Researcher: The starting design is a 117-residue nanobody against a Clostridium protein containing a Phage-Barnase-EndoU-ColicinE5/D-RelE like nuclease 3 domain. Numbering runs sequentially along each chain.

Target sequence: MVDLKRYHRIGRIPKGVSAIVGFTYSGNVYASPGVLKHIRKRHSKQLSKKILCNLESTIKDIIQSPHFVGVNVSSKGVSLELIKKIDLPILLALDIDKKQNYIYVASMYPISSSKVENRIHNGKLMKIKF

Starting nanobody: DVQLVESGGGVVQPGGSLRLSCVASGYTSSIYWIGWYRQAPGKEREKVAHIYKGGYTDYADSAKGRFTISRDESKNTVYLQMNSLRPEDTAAYYCRAWVLRADRHYWGQGTLVTVSS

Co-folded model of the target and the binder:
């Protein structure tokens, strides 16, 4: 169970995303105190200096206006993946707590264009527009 | 635990139309999307179209404007309406489903479409 007292709201899933993936995956997105440090530690060599210096605003931007959305499965349930092409495709991973109906930032990292295309081919990514 | 059965393939002249059907059975409520893939002789299987649980549809560039994927929930059936058929559409057409929670894809056995004069 997630303790929201230590988390802050960083965004809200847009209606366009909810319409595609289902309203079960709608609502506010939260960030733990340590998630930005985790992203820097894990992905500093893969992310540009602009993104690293602006992690929170980059996360907010991806949530607000992603180019692609996908769903994935983990041992804890379903996760939501938002992808935006900035300098390269950036994947924002969101975990969903189905019991409490909360959405949390799990990680952010670049993903290759070939992996994006393969996931579209296998129906794991959906373009947000129409 | 999911079975897919295609039908509706056949021989048609260029410019003609065919409607493919895919009947799903088993634990169909667990399916996140159903779609169509095709494989021409000597080629890899390629996506044609998907229809997602929420109604969203997605098409390959080669299918846009000519093919329409649709669903009849009461019959657990997904259709591919293929219009303006061309010889390059000749392929075995396979129904495919993705079950998100199991992260498994299921395939039908295929139905052959031949477009020739």
């Amino acid at each position: 169970m997630v303790d929201l007292k230590r988390y802050h709201r960083i965004g809200r899933i847009p209606k366009g995303v909810s319409a595609i993936v289902g309203f079960t995956y709608s609502g506010n997105v939260y960030a733990s105190p340590g998630v930005l440090k985790h992203i820097r530690k894990r992905h500093s060599k893969q992310l540009s200096k602009k993104i690293l210096c602006n992690l929170e605003s980059t996360i907010k931007d991806i949530i607000q206006s992603p180019h692609f959305v996908g769903v994935n499965v983990s041992s804890k349930g379903v996760s939501l993946e938002l992808i935006k092409k900035i300098d390269l495709p950036i994947l924002l991973a969101l975990d969903i707590d189905k019991k409490q109906n909360y959405i949390y930032v799990a990680s952010m990292y670049p993903i290759s264009s070939s992996k994006v295309e393969n996931r579209i081919h296998n129906g794991k990514l959906m373009k947000i527009k129409f | 635990d999911v079975q897919l059965v295609e039908s509706g393939g056949g021989v048609v002249q260029p410019g003609g139309s065919l409607r493919l059907s895919c009947v799903a059975s088993g634990y169909t409520s667990s399916i996140y999307w159903i779609g169509w893939y095709r494989q021409a002789p000597g080629k890899e299987r390629e996506k044609v179209a998907h229809i997602y649980k929420g109604g969203y549809t997605d098409y390959a560039d080669s299918a846009k404007g000519r093919f329409t994927i649709s669903r009849d929930e009461s019959k657990n059936t997904v259709y591919l309406q293929m219009n303006s058929l061309r010889p390059e559409d000749t392929a075995a057409y396979y129904c495919r489903a993705w079950v998100l929670r199991a992260d498994r894809h299921y395939w039908g056995q295929g139905t052959l479409v031949t477009v020739s004069s």

How does it sit?

Modeller: All structures and binding effects here are computed, not measured. In CDR1, Y32 rests on target V71, and W33 on N122 and G123. In CDR2, Y52 and Y56 cover target M126, with Y56 also reaching I20. From CDR3, W98 and L100 flank target V71, R96 hydrogen-bonds to N122, and D103 forms a salt bridge with K124.

Researcher: What does L to D at position 100 do?

Modeller: Predicted affinity decreases. The leucine lies against target V71, N72 and V78, and the candidate cannot be placed reliably. A charged carboxylate probably suits this largely nonpolar patch poorly.

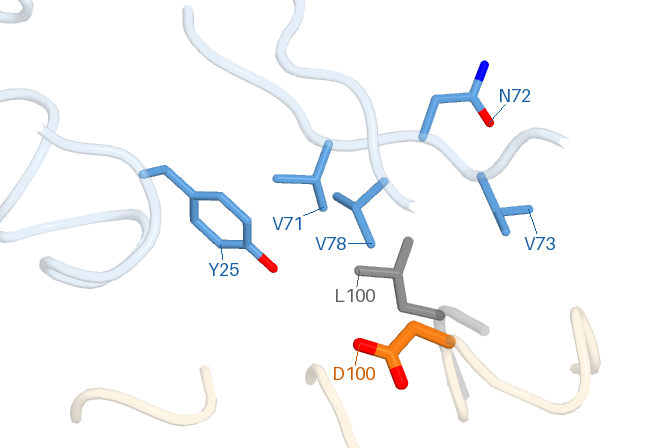
L to D at position 100 near target V71, N72 and V78, with the old side chain gray, the new one orange and target residues blue. Dashes in these pictures mark polar contacts in a single prediction; the description keeps to bonds found in a majority of the models.

Researcher: And Y to F at position 32, with K to L at position 53?

Modeller: The pair decreases predicted affinity. Y32 touches target V71, while K53 has no lasting partner. Removing a hydroxyl and a charge leaves the pose uncertain, and neither swap can be singled out.

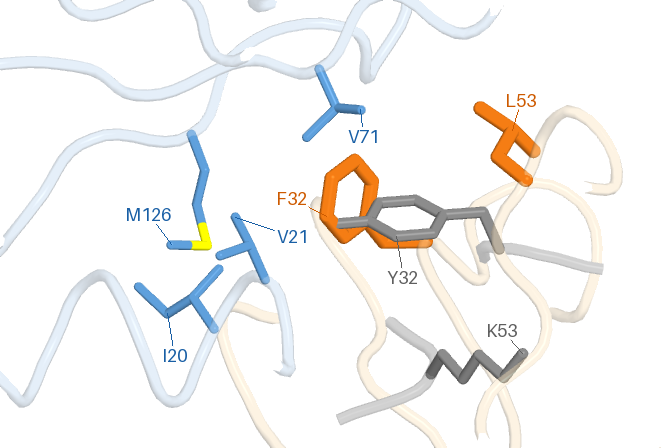
Y to F at position 32 and K to L at position 53, with target I20, V21, V71 and M126.

Researcher: Y to R at position 56?

Modeller: Predicted affinity increases, making this the incumbent. Tyrosine contacts target I20 and M126 and bonds to the K127 backbone. Arginine instead lies along A19 and I20 and hydrogen-bonds to the A19 backbone. Binder D58 picks up M126 and H105 meets N122, although K64 nears the similarly charged target K129. The gain may come from this wider resettling.

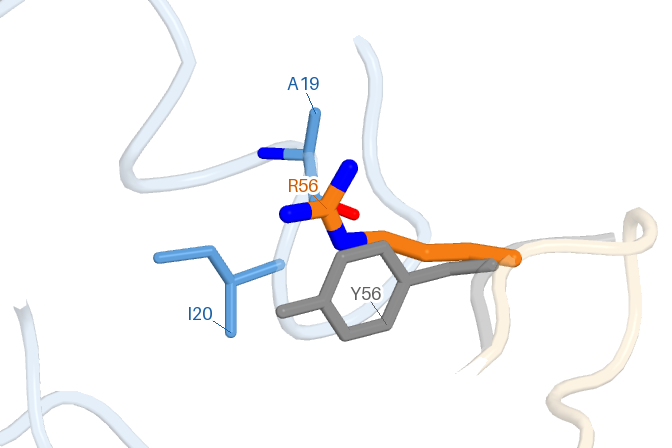
Y to R at position 56 beside target A19 and I20.

Researcher: How about R to A at position 56 plus H to Q at position 105?

Modeller: Here predicted affinity decreases. Alanine still touches target A19 and I20, bonding backbone to backbone with A19. Glutamine only grazes N122 and K124, losing histidine's hydrogen bond to the N122 backbone. Binder Y52 gains I20, but the bonds from Y32 to V21 and R96 to N122 disappear, which may account for the decline.

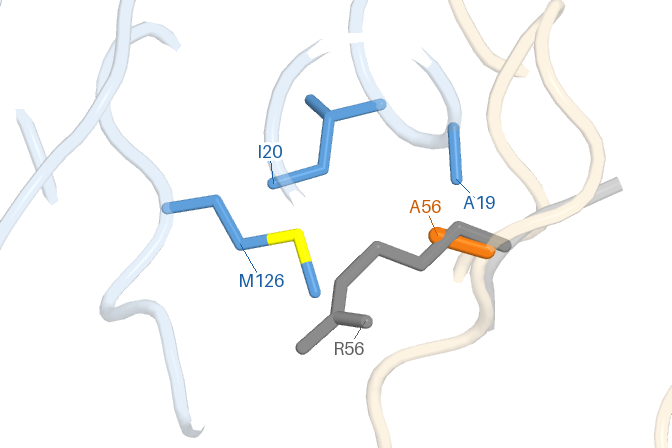
R to A at position 56 with target A19, I20 and M126.

Researcher: R to Y at position 56, together with H to I at position 105?

Modeller: Predicted affinity decreases sharply. The incumbent's bonds from these positions to target A19 and N122 give way to an unresolved pose. Tyrosine merely restores the starting residue, so suspicion falls on isoleucine, whose side chain cannot hydrogen-bond, though its effect beside R56 is unknown.

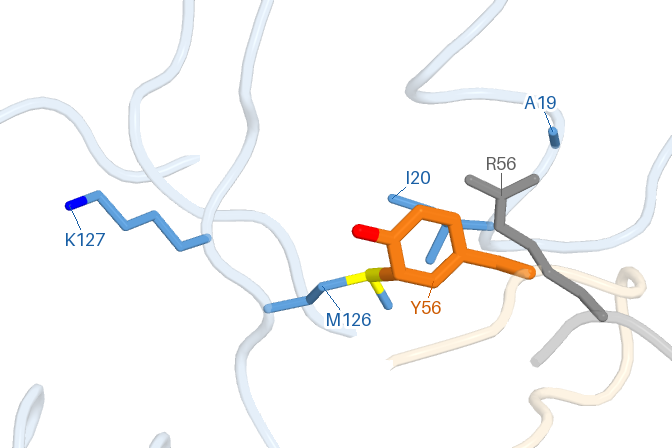
R to Y at position 56 with target A19, I20, M126 and K127.

Researcher: What of R to E at position 96 and D to S at position 103?

Modeller: They bring a large decrease in predicted affinity, with no dependable pose. One swap reverses the charge of the residue bonded to target N122, and the other removes the salt-bridge partner of K124. Either could be responsible.

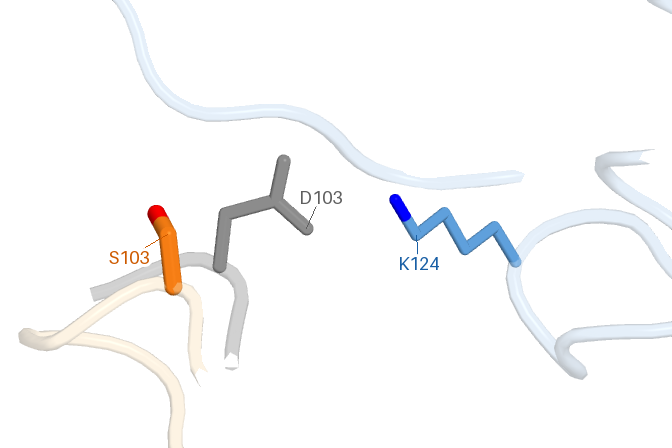
D to S at position 103 beside target K124.

Researcher: W to Y at position 33, with W to A at position 98?

Modeller: Predicted affinity decreases steeply. W33 rests on target G123 and bonds to its backbone, while W98 spans V71 and K124. Shrinking both rings plausibly removes too much contact surface, and no clear binding position emerges.

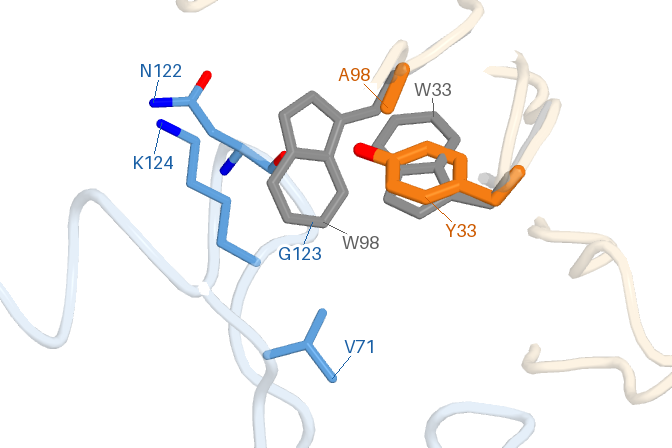
W to Y at position 33 and W to A at position 98, with target V71, N122, G123 and K124.

Researcher: L to E at position 100 and D to L at position 103?

Modeller: The decrease in predicted affinity is large, and the placement uncertain. On the incumbent's pose, glutamate would face target V71, V73 and V78, and leucine would face charged K124. Both look mismatched, but their effects cannot be separated.

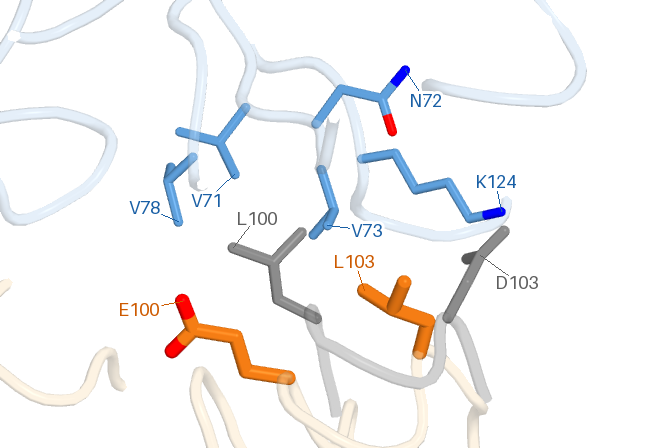
L to E at position 100 and D to L at position 103, with target V71, V73, V78 and K124.

Researcher: K to L at position 53 alone?

Modeller: Predicted affinity decreases greatly. The lysine makes no consistent target contact, yet replacing it leaves no trustworthy pose. The contacts do not explain this.

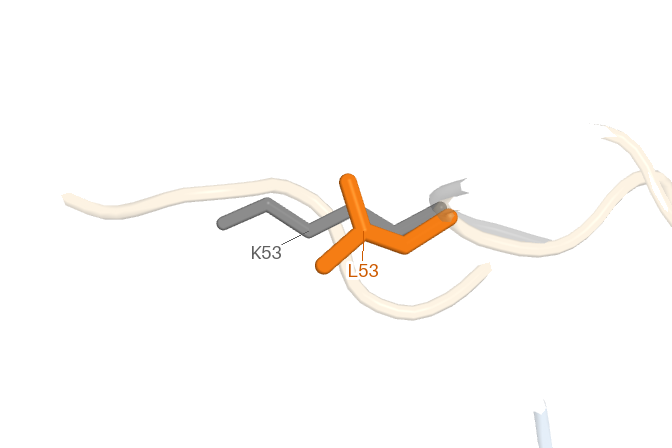
K to L at position 53, with no target residue close enough to show.

Researcher: R to M at position 56?

Modeller: This swap markedly decreases predicted affinity. Arginine lies on target A19 and I20 and bonds to the A19 backbone, whereas the methionine candidate has no settled position. A long, flexible, nonpolar chain is evidently no substitute in this setting.

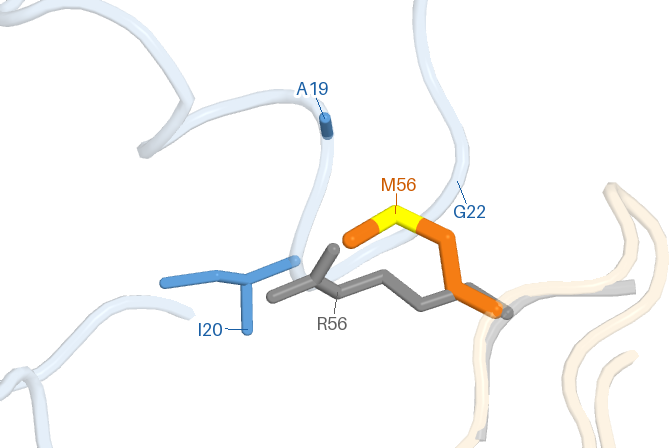
R to M at position 56 near target A19, I20 and G22.

Researcher: Now K to L at position 53, R to Y at position 56 and H to S at position 105?

Modeller: Predicted affinity increases, and all three pass into the new incumbent. The pose shifts. L53 now reaches target V21 and G22, Y56 covers A19, I20 and M126, and both G54 and Y56 form backbone bonds with A19. Binder Y32 and Y52 gain I20. Meanwhile S105 gives up histidine's hold on N122, W98 leaves V71, Y32 loses its V21 bond, and R96 bonds only to the backbone of N122.

Leucine at 53 lowers predicted affinity alone, so its value seems to depend on a pose that offers it a nonpolar partner. No single swap earns the credit.

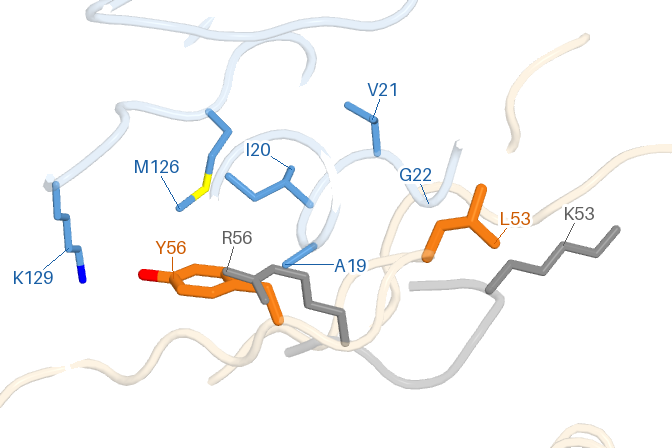
K to L at position 53 and R to Y at position 56, with target A19, I20, V21, G22 and M126.

Researcher: L to F at position 100?

Modeller: Predicted affinity decreases heavily, and the pose becomes doubtful. Leucine now sits against target V71 and V73. Phenylalanine is also nonpolar, so the site probably selects for size and shape as well.

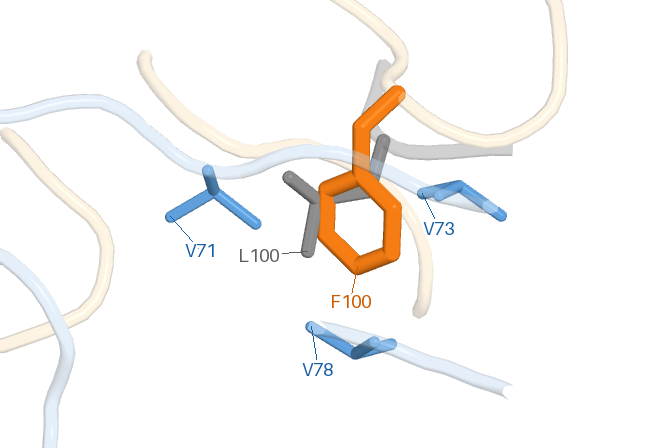
L to F at position 100 beside target V71, V73 and V78.

Researcher: R to H at position 96, with S to N at position 105?

Modeller: A large decrease in predicted affinity follows, with no reliable placement. R96 bonds to the target's N122 backbone, while S105 has no regular contact. The shorter histidine may not reach, though asparagine could also contribute.

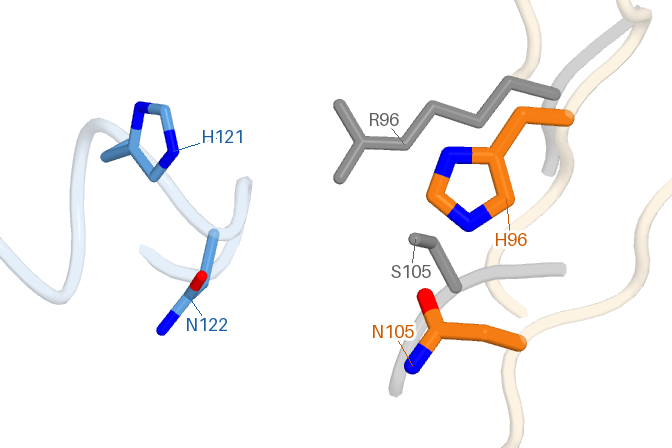
R to H at position 96 and S to N at position 105, near target H121 and N122.

Researcher: I to F at position 31 and Y to F at position 32?

Modeller: Predicted affinity increases, so the incumbent takes both. Position 31 has no stable target contact before or after. At 32, the ring keeps target I20 and V71 and trades V21 for G70. Dropping the hydroxyl may suit this nonpolar surface, but an indirect effect of F31 remains possible.

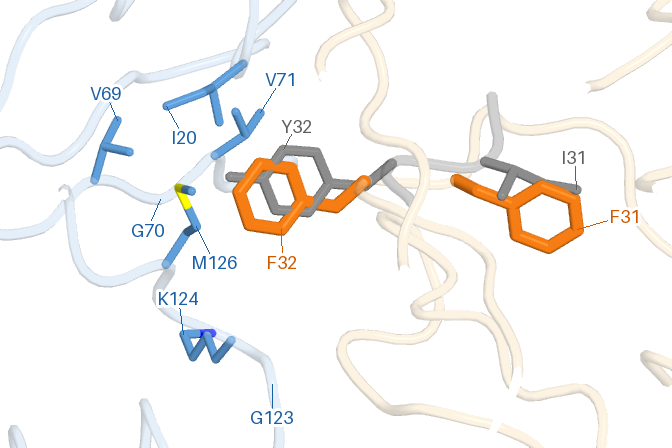
I to F at position 31 and Y to F at position 32, with target I20, G70 and V71.

Researcher: R to S at position 96?

Modeller: By itself it decreases predicted affinity sharply and leaves the pose unsettled. Serine is probably too short to keep arginine's bond to the target's N122 backbone. That reading also fits the glutamate and histidine candidates, since neither has arginine's long hydrogen-bond donor.

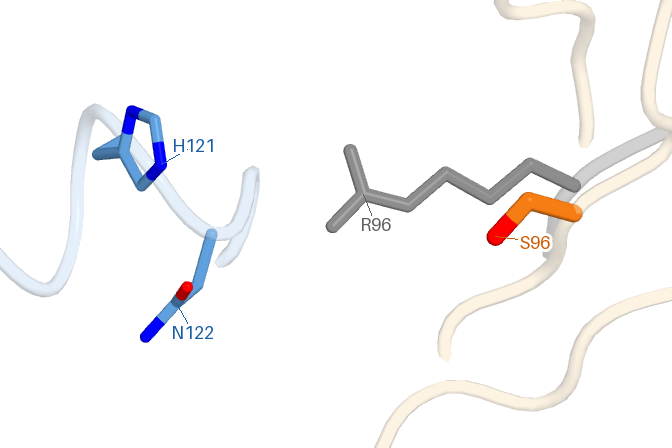
R to S at position 96 near target H121 and N122.

Researcher: F to Y at position 32, Y to W at position 52 and R to F at position 101?

Modeller: Together they decrease predicted affinity substantially. Y32 leaves target I20 and bonds to the K124 backbone, W52 keeps I20 and M126, and F101 lies on V73 and V78 where arginine only brushed V73. Binder D58 gains M126 but loses its salt bridge to K129, W98 loses G123, and L100 loses V71. The new contacts apparently fail to repay those losses.

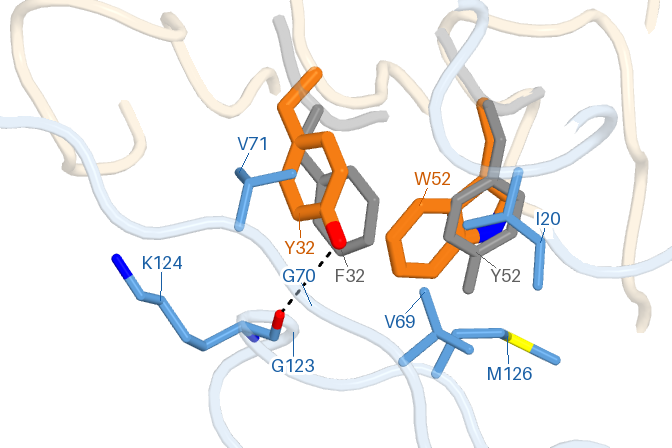
F to Y at position 32 and Y to W at position 52, with target I20, G70, V71, K124 and M126.

Researcher: Which design is best overall?

Modeller: The incumbent with F31, F32, L53 and S105, and position 56 back at tyrosine. Its predicted affinity is far above the start's, and its modelled interface is confident.

Final nanobody: DVQLVESGGGVVQPGGSLRLSCVASGYTSSFFWIGWYRQAPGKEREKVAHIYLGGYTDYADSAKGRFTISRDESKNTVYLQMNSLRPEDTAAYYCRAWVLRADRSYWGQGTLVTVSS

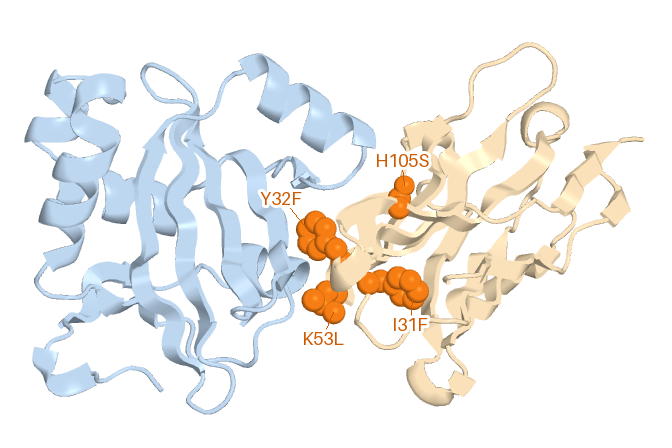
The final complex, with the target pale blue, the binder pale orange and side chains that differ from the start as orange spheres.

Researcher: So what does this target want from a binder?

Modeller: The predictions favor nonpolar cover for target I20, V21, V71 and M126, supplied by aromatic F32, Y52 and Y56 and aliphatic L53 and L100. Binder positions 54 to 56 add backbone bonds to A19 and I20. Along target N122 to K124, the preferred arrangement has tryptophans at 33 and 98 and a long arginine at 96. Acidic D103 and D58 pair with target K124 and K129. Several of these preferences rest on combined swaps or contacts alone.

The predictions argue against an acid or a bulky ring at 100, replacing R96, shrinking both tryptophans, or giving up the salt bridges. Positions 53 and 56 are best judged together with 105, because the same residue can fare differently as its companions and the pose change.